Interviewer: What is the target?

Designer: A DUF3168 domain-containing protein, possibly just one domain of it. The site is mostly a face of beta strands, met by a helical minibinder.

Interviewer: The target sequence is: MASIYNDIRAALENKLANTANLPTGIAYENVSFSPTTGTSYLQTNFLPTLRRPAVRGLNPQQRYDGVFVVTAYTPEGNGPAAADSLANTILEAFEATTKISYSGDETITVSIDYAERQQGFLDAPWYYVPINIGWYVYNN

The starting binder is: SLRRRLRRLARQLYRVAERIQEPKNEKEEREAERELRRVLRELRRVEREDPRFFRKFLGRRYFPVYALFVHYARRFEREEQ

Predicted starting complex, target first:
Amino acid sequence: MASIYNDIRAALENKLANTANLPTGIAYENVSFSPTTGTSYLQTNFLPTLRRPAVRGLNPQQRYDGVFVVTAYTPEGNGPAAADSLANTILEAFEATTKISYSGDETITVSIDYAERQQGFLDAPWYYVPINIGWYVYNN
Amino acid sequence: SLRRRLRRLARQLYRVAERIQEPKNEKEEREAERELRRVLRELRRVEREDPRFFRKFLGRRYFPVYALFVHYARRFEREEQ
């Protein structure tokens, strides 16, 4: 059986990639990506955090928790509006209570617990804004 | 220094995060949770000392430790209520 984490990662990445009004360039973890200076792009990080039995009993259903970080990069020097727009789009796509269905080896539902914007940072030639997305999954 | 202290705490958080995800047994789970709570308490102490530096240092793109810290804090605070 493929790792449930592989399916959860894919569900979140597919949701991001299919969201309208976002840059098409996405720097996924451990994938070569060469950003073009002057063109906005996104970066992702996938951070599993907890796995716990959801209920007591024999063979209990498991709950998996974690964070998906989507970081919006925009060219520096043009004010924060472009980054604010990308951040708002990401926050809406991953709004709390959103459910993302994904069919890997089995069908899973990734539930969004929260989505929160961090402060922006300068890293010339970029201005970037991380978005923290808390997720959870119950497996059967 | 504060920078050295935060770097050490960030490494501790990553190590305990690995332990808490798949503990071998109930005893190891409790030990990992106790260590996690200690690390979170120390991180909050640093946060109170210098909140701007805390967020800047832990919010860097290569080390998304701030996201991890916030997540565990939210989870454990909810469980205590």

How are replacements judged?

Designer: Every structure and effect is computed, by comparing predicted interfaces, and none is measured. Each round modifies the incumbent, the best design so far, and is compared with it.

Interviewer: Binder Glu29, in helix 2, forms a salt bridge with target Arg52. Assume E29R is introduced. Is binding predicted to drop?

Designer: Yes, it's predicted to drop. The arginine only grazes target Arg51, Arg52 and Pro53, and losing the charge pair probably explains the cost.

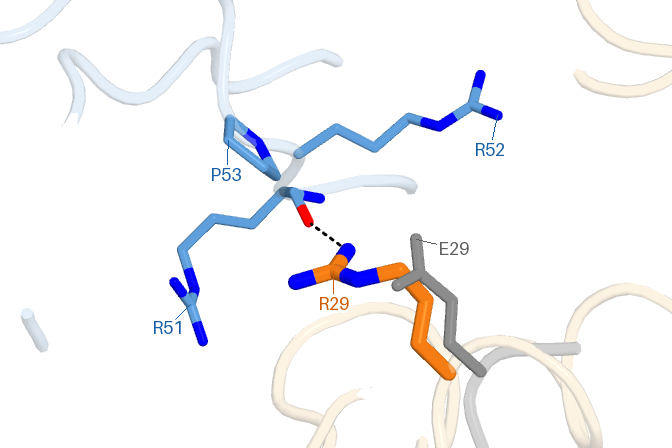
E29R near target Arg51, Arg52 and Pro53, with the old side chain gray, the new one orange and target residues blue. Here and below, any dashes link polar atoms that lie close in one sampled model; the discussion ignores those that don't recur across predictions.

Interviewer: Binder Tyr72, in helix 4, hydrogen-bonds to the backbone of target Thr49 and rests against Thr49 and Leu50. What's the binding outcome of Y72W?

Designer: A large predicted reduction. Tryptophan keeps the Thr49 contact but loses Leu50 and the hydrogen bond, which seems to need tyrosine's hydroxyl.

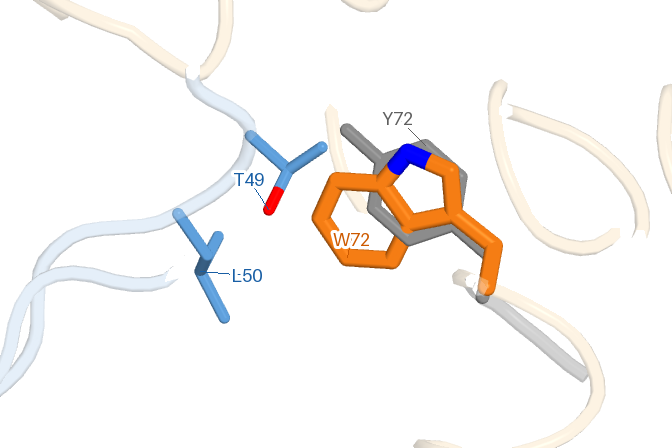
Y72W with target Thr49 and Leu50.

Interviewer: Binder Glu22, in a loop, brushes target Tyr5 and Arg51. Arg55 in helix 3 brushes target Gln119 and Phe121, and Tyr66 in helix 4 lies against Gln118. What happens to binding with E22L+R55F+Y66F?

Designer: It likely falls sharply. Phe66 keeps Gln118, but Leu22 and Phe55 find no stable partner, and binder Glu29 loses its salt bridge. The blame can't be assigned to one replacement.

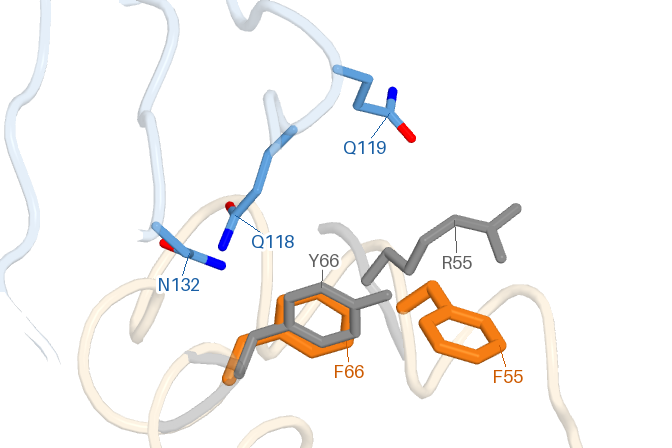
Y66F and R55F with target Gln118, Gln119 and Asn132.

Interviewer: Binder Ile20, in helix 1, leans on target Leu50. Assume I20A is introduced. Is binding predicted to drop?

Designer: No, it's predicted to rise, and this becomes the incumbent. The backbones of binder Ala20 and Pro23 hydrogen-bond to target Arg51, and binder Glu22 pairs with its charge, though Glu29's bridge goes. A smaller side chain apparently lets the main chain approach the target strand.

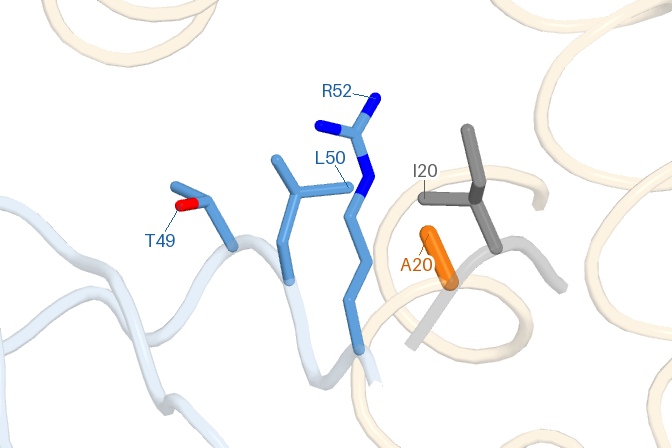
I20A with target Thr49, Leu50 and Arg52.

Interviewer: Binder Glu33, in helix 2, makes a salt bridge to target Arg52. What's the binding outcome of E33R?

Designer: A predicted reduction. Arg33 puts a positive charge beside Arg52, presumably turning attraction into repulsion.

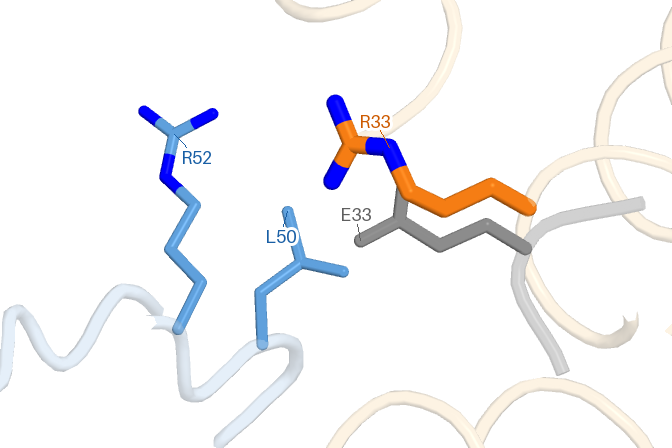
E33R with target Leu50 and Arg52.

Interviewer: Binder Glu22 now hydrogen-bonds to target Tyr5 and pairs with Arg51, binder Arg55 lies against Gln119, and Phe63 in helix 4 skims Asn45. What happens with E22L+R55N+F63W?

Designer: Binding likely goes far down. Trp63 hydrogen-bonds to target Thr71 and meets Tyr128 and Pro130, but Leu22 keeps only nonpolar contact with Tyr5, and Asn55 hardly reaches the target. The polar losses may outweigh the gains, though no replacement is isolated.

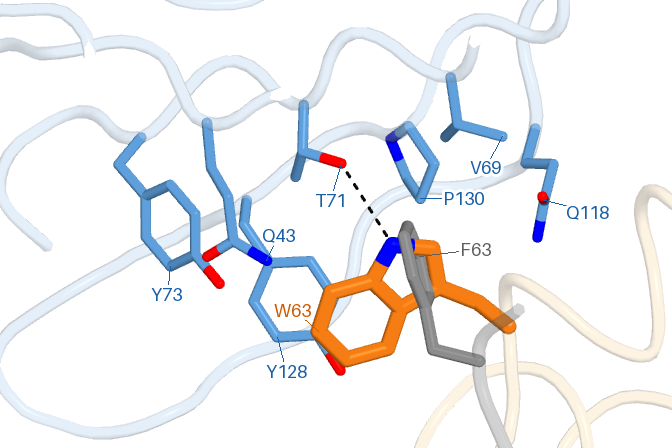
F63W with target residues including Thr71, Tyr128 and Pro130.

Interviewer: Binder Gln21, in helix 1, touches target Pro48 and hydrogen-bonds to its backbone, while its own backbone bonds to Tyr5. Assume Q21A is introduced. Is binding predicted to drop?

Designer: No, it's predicted to rise, so Ala21 is carried forward. It keeps the Tyr5 bond and nestles against Pro48 and Thr49. Binder Glu22 trades its hydrogen bond and salt bridge for contacts with target Met1 and Ala2. Close fit seems worth more here than glutamine's hydrogen bond.

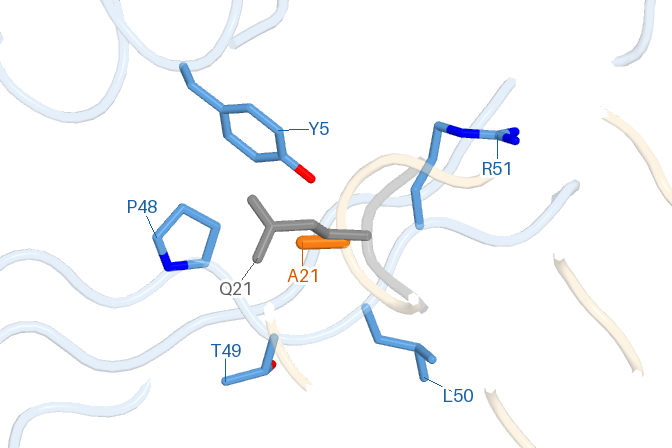
Q21A with target residues including Tyr5, Pro48 and Thr49.

Interviewer: Binder Glu26, in helix 2, has no lasting contact. In helix 4, Arg74 lies on target Tyr114 and pairs with Glu116, while Arg75 touches Leu50 and pairs with Asp65. What's the outcome of E26D+R74D+R75S?

Designer: A large predicted reduction. Asp26 and Asp74 hold nothing, and Ser75 only grazes target Arg52. Stripping these arginines from an acidic patch is the likely cause, though their shares are unknown.

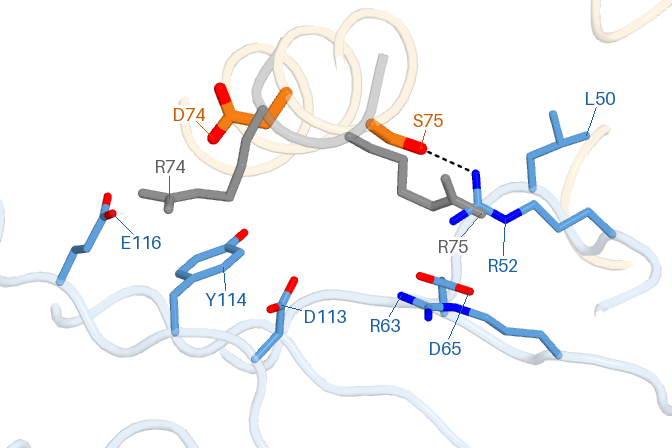
R74D and R75S with target residues including Asp65, Tyr114 and Glu116.

Interviewer: In this incumbent, binder Tyr72 touches target Thr49 and still bonds to its backbone. What happens with Y72W here?

Designer: Binding likely drops steeply. Tryptophan reaches both Thr49 and Leu50, but the hydrogen bond goes, as does neighboring binder His71's bond to Thr49. Extra surface apparently can't replace them.

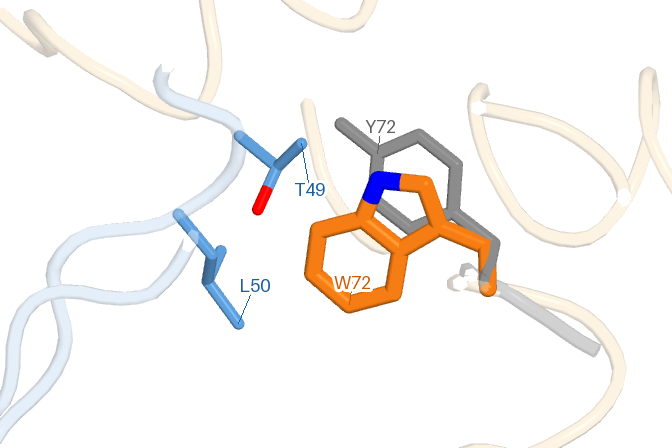
Y72W beside target Thr49 and Leu50.

Interviewer: Binder Glu26 has no regular partner. Assume E26D comes alone. Is binding predicted to drop?

Designer: No, it's predicted to stay level, and the incumbent stands. Aspartate makes no lasting contact either, which points to the arginine replacements in that earlier combination.

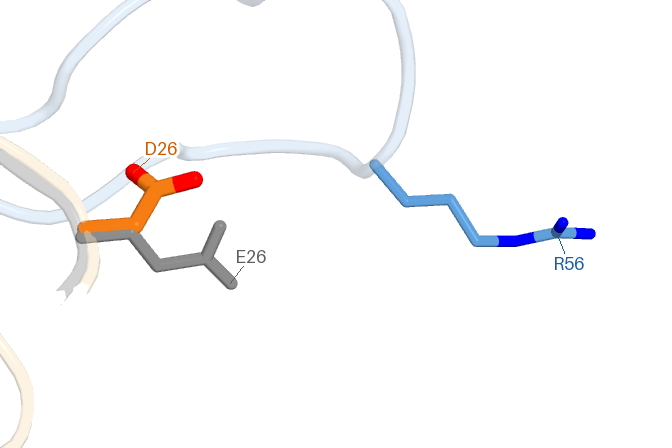
E26D with target Arg56.

Interviewer: Binder Ala20 bonds backbone to backbone with target Arg51. What's the outcome of A20F?

Designer: A large predicted reduction. Phenylalanine sits on target Leu50 and its backbone bonds to Arg52. Binder Ala21 takes over the Arg51 bond, leaving Tyr5 and Pro48. Bulk seems to push this segment out of register, consistent with alanine beating isoleucine.

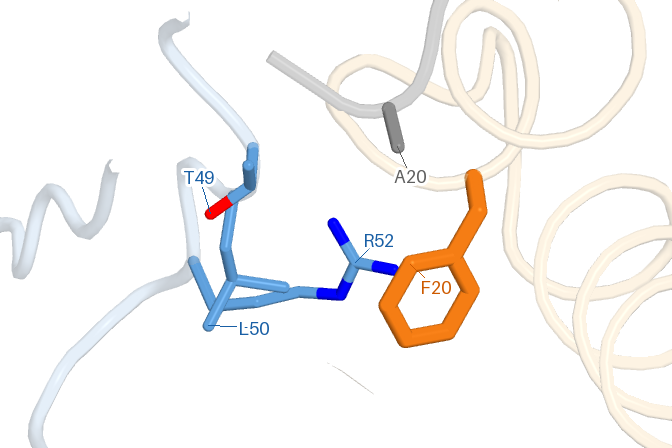
A20F with target Thr49, Leu50 and Arg52.

Interviewer: Binder Arg75 touches target Leu50 and pairs with Asp65, but sits near Arg52 and Arg63. What happens with R75Q?

Designer: Binding likely stays put, so it isn't kept. Glutamine hydrogen-bonds to Asp65, and relief from the nearby positive charges may offset the lost salt bridge.

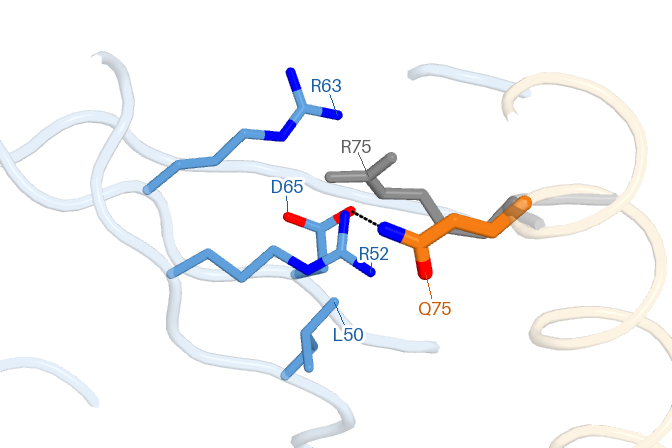
R75Q with target Leu50, Arg52, Arg63 and Asp65.

Interviewer: Binder Glu29 now only skims target Arg51, Arg52 and Pro53. Assume E29K is introduced. Is binding predicted to drop?

Designer: No, it's predicted to stay level, and the incumbent remains. Lysine lies against Arg52 despite their like charges. With Glu29's bridge already gone, there is probably little to lose.

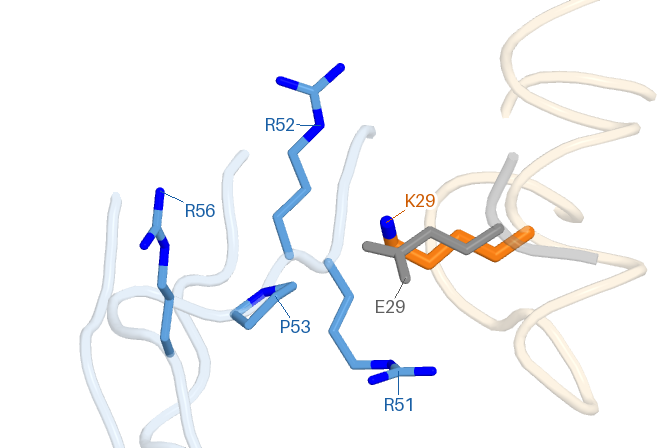
E29K with target Arg51, Arg52, Pro53 and Arg56.

Interviewer: Binder Arg78, in helix 4, forms a salt bridge with target Asp113. What's the outcome of R78E?

Designer: No meaningful predicted shift, so Arg78 stays. Glutamate puts like charges together, and the contacts don't explain why that is tolerated.

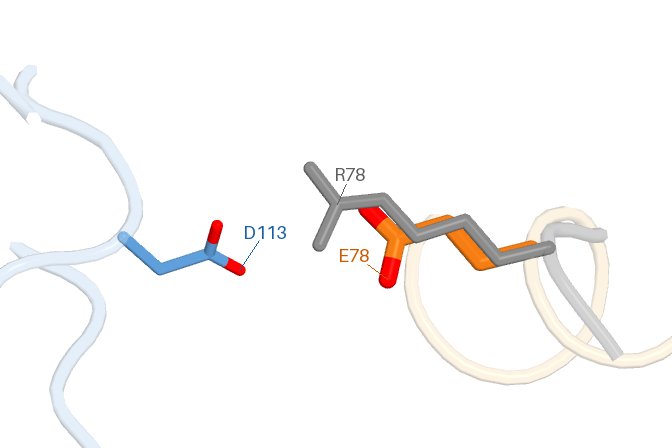
R78E with target Asp113.

Interviewer: Binder Ala67, in helix 4, lightly touches target Val67, Val69 and Asn132. What happens with A67E?

Designer: Binding likely holds steady, and Ala67 remains. Glutamate fits against Val69 and Asn132, but binder Arg60 and Phe63 lose target Tyr128, perhaps cancelling the gain.

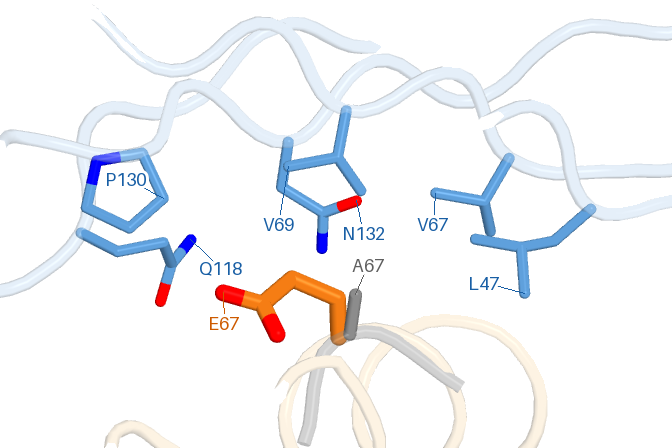
A67E with target residues including Val67, Val69 and Asn132.

Interviewer: Binder Glu29 skims target Arg51 through Pro53. Binder Arg37, in helix 2, sits near Arg52, and Glu79, in helix 4, pairs with it. Assume E29H+R37F+E79D is introduced. Is binding predicted to drop?

Designer: No, it's predicted to stay level, and none is kept. His29 bonds to Arg51's backbone and Phe37 removes a like charge, while the shorter Asp79 loses the salt bridge. These may balance out.

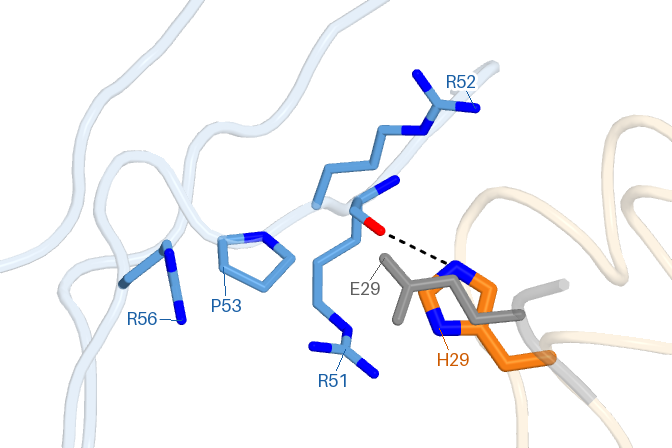
E29H with target Arg51, Arg52, Pro53 and Arg56.

Interviewer: Binder Ala21 contacts target Tyr5, Pro48 and Thr49. Pro23, in the loop, touches Arg51 and bonds to it through the backbone, and Lys56, in helix 3, brushes Phe121. What's the outcome of A21K+P23F+K56R?

Designer: A large predicted reduction. Lys21 touches Tyr5 and Pro48 but nears target Arg9's positive charge, Phe23 moves to Leu50, and Arg56 still only brushes Phe121. Binder positions 20 and 23 lose their bonds to Arg51. Crowding is plausible, though no single replacement can be blamed.

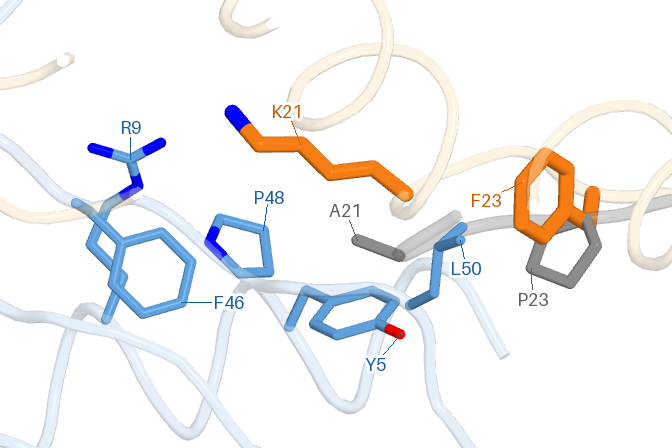
A21K and P23F with target residues including Tyr5, Arg9, Pro48 and Leu50, with the old binder laid onto the new pose.

Interviewer: Binder Glu29 still skims target Arg51 through Pro53, and Tyr62, in a loop, has no stable contact. Binder Phe63 rests on target Val69, Thr71, Tyr128 and Pro130. What happens with E29R+Y62F+F63V?

Designer: Binding likely goes up, making this the incumbent. Arg29 lies along Arg52 and Pro53, Phe62 stays uninvolved, and Val63 keeps only Pro130. Binder Pro64 and Tyr72 gain target Leu47 and Leu50, so helix 4 may seat better. No replacement earns the credit alone, but E29R no longer sacrifices a salt bridge.

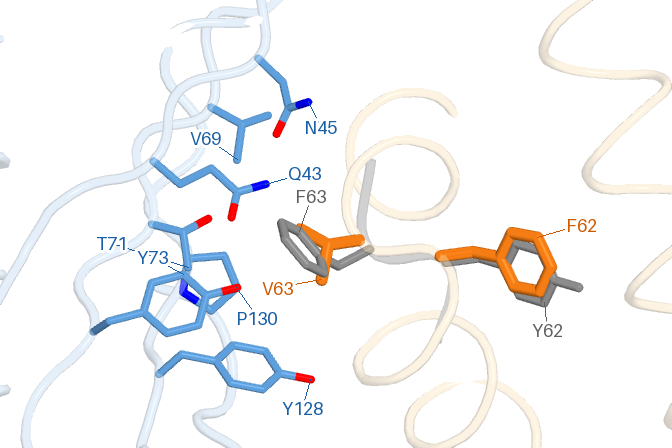
F63V and Y62F with target residues including Val69, Thr71, Tyr128 and Pro130.

Interviewer: Binder Tyr72 now touches target Thr49 and Leu50, with its bond to Thr49's backbone intact. Assume Y72W is introduced here. Is binding predicted to drop?

Designer: Yes, it's predicted to drop sharply. Tryptophan touches both residues but lacks the hydrogen bond, the loss common to every version of this replacement and so the likeliest cause.

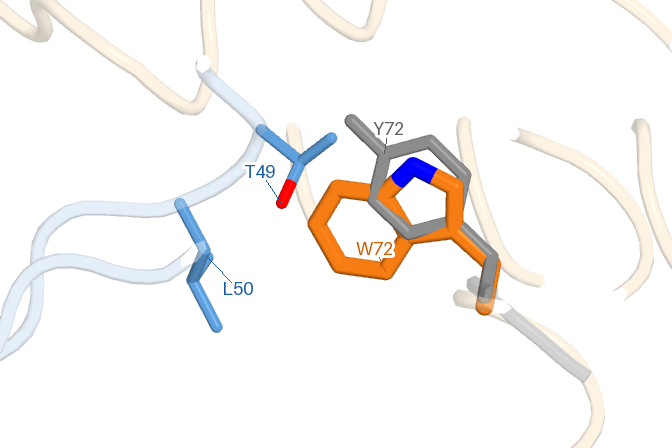
Y72W near target Thr49 and Leu50.

Interviewer: Which design is best overall?

Designer: The one carrying I20A+Q21A+E29R+Y62F+F63V, predicted to bind far better than the start, with a confidently modelled interface: SLRRRLRRLARQLYRVAERAAEPKNEKERREAERELRRVLRELRRVEREDPRFFRKFLGRRFVPVYALFVHYARRFEREEQ

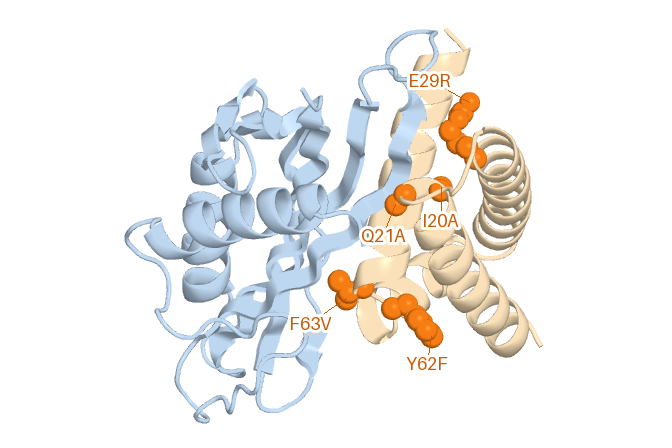
The final complex, with the target pale blue, the binder pale orange and side chains that differ from the start as orange spheres.

Interviewer: What does this target want from a binder?

Designer: The predictions favor a close fit along target Pro48 to Arg52. That means alanines at binder positions 20 and 21, with the nearby backbone bonding to target Arg51 and Tyr5, and Tyr72 bonding to Thr49 with His71 beside it. They favor acidic Glu33 facing target Arg52, and probably Arg74 facing Tyr114 and Glu116. Binder position 75 can meet Asp65 with arginine or glutamine, while 26, 67 and 78 tolerate the replacements tried.

They disfavor bulk at binder position 20, tryptophan at 72, and turning a glutamate that pairs with target Arg52 into arginine. Leucine at 22 and removing Arg74 and Arg75 together also look risky, though each appears only alongside other replacements.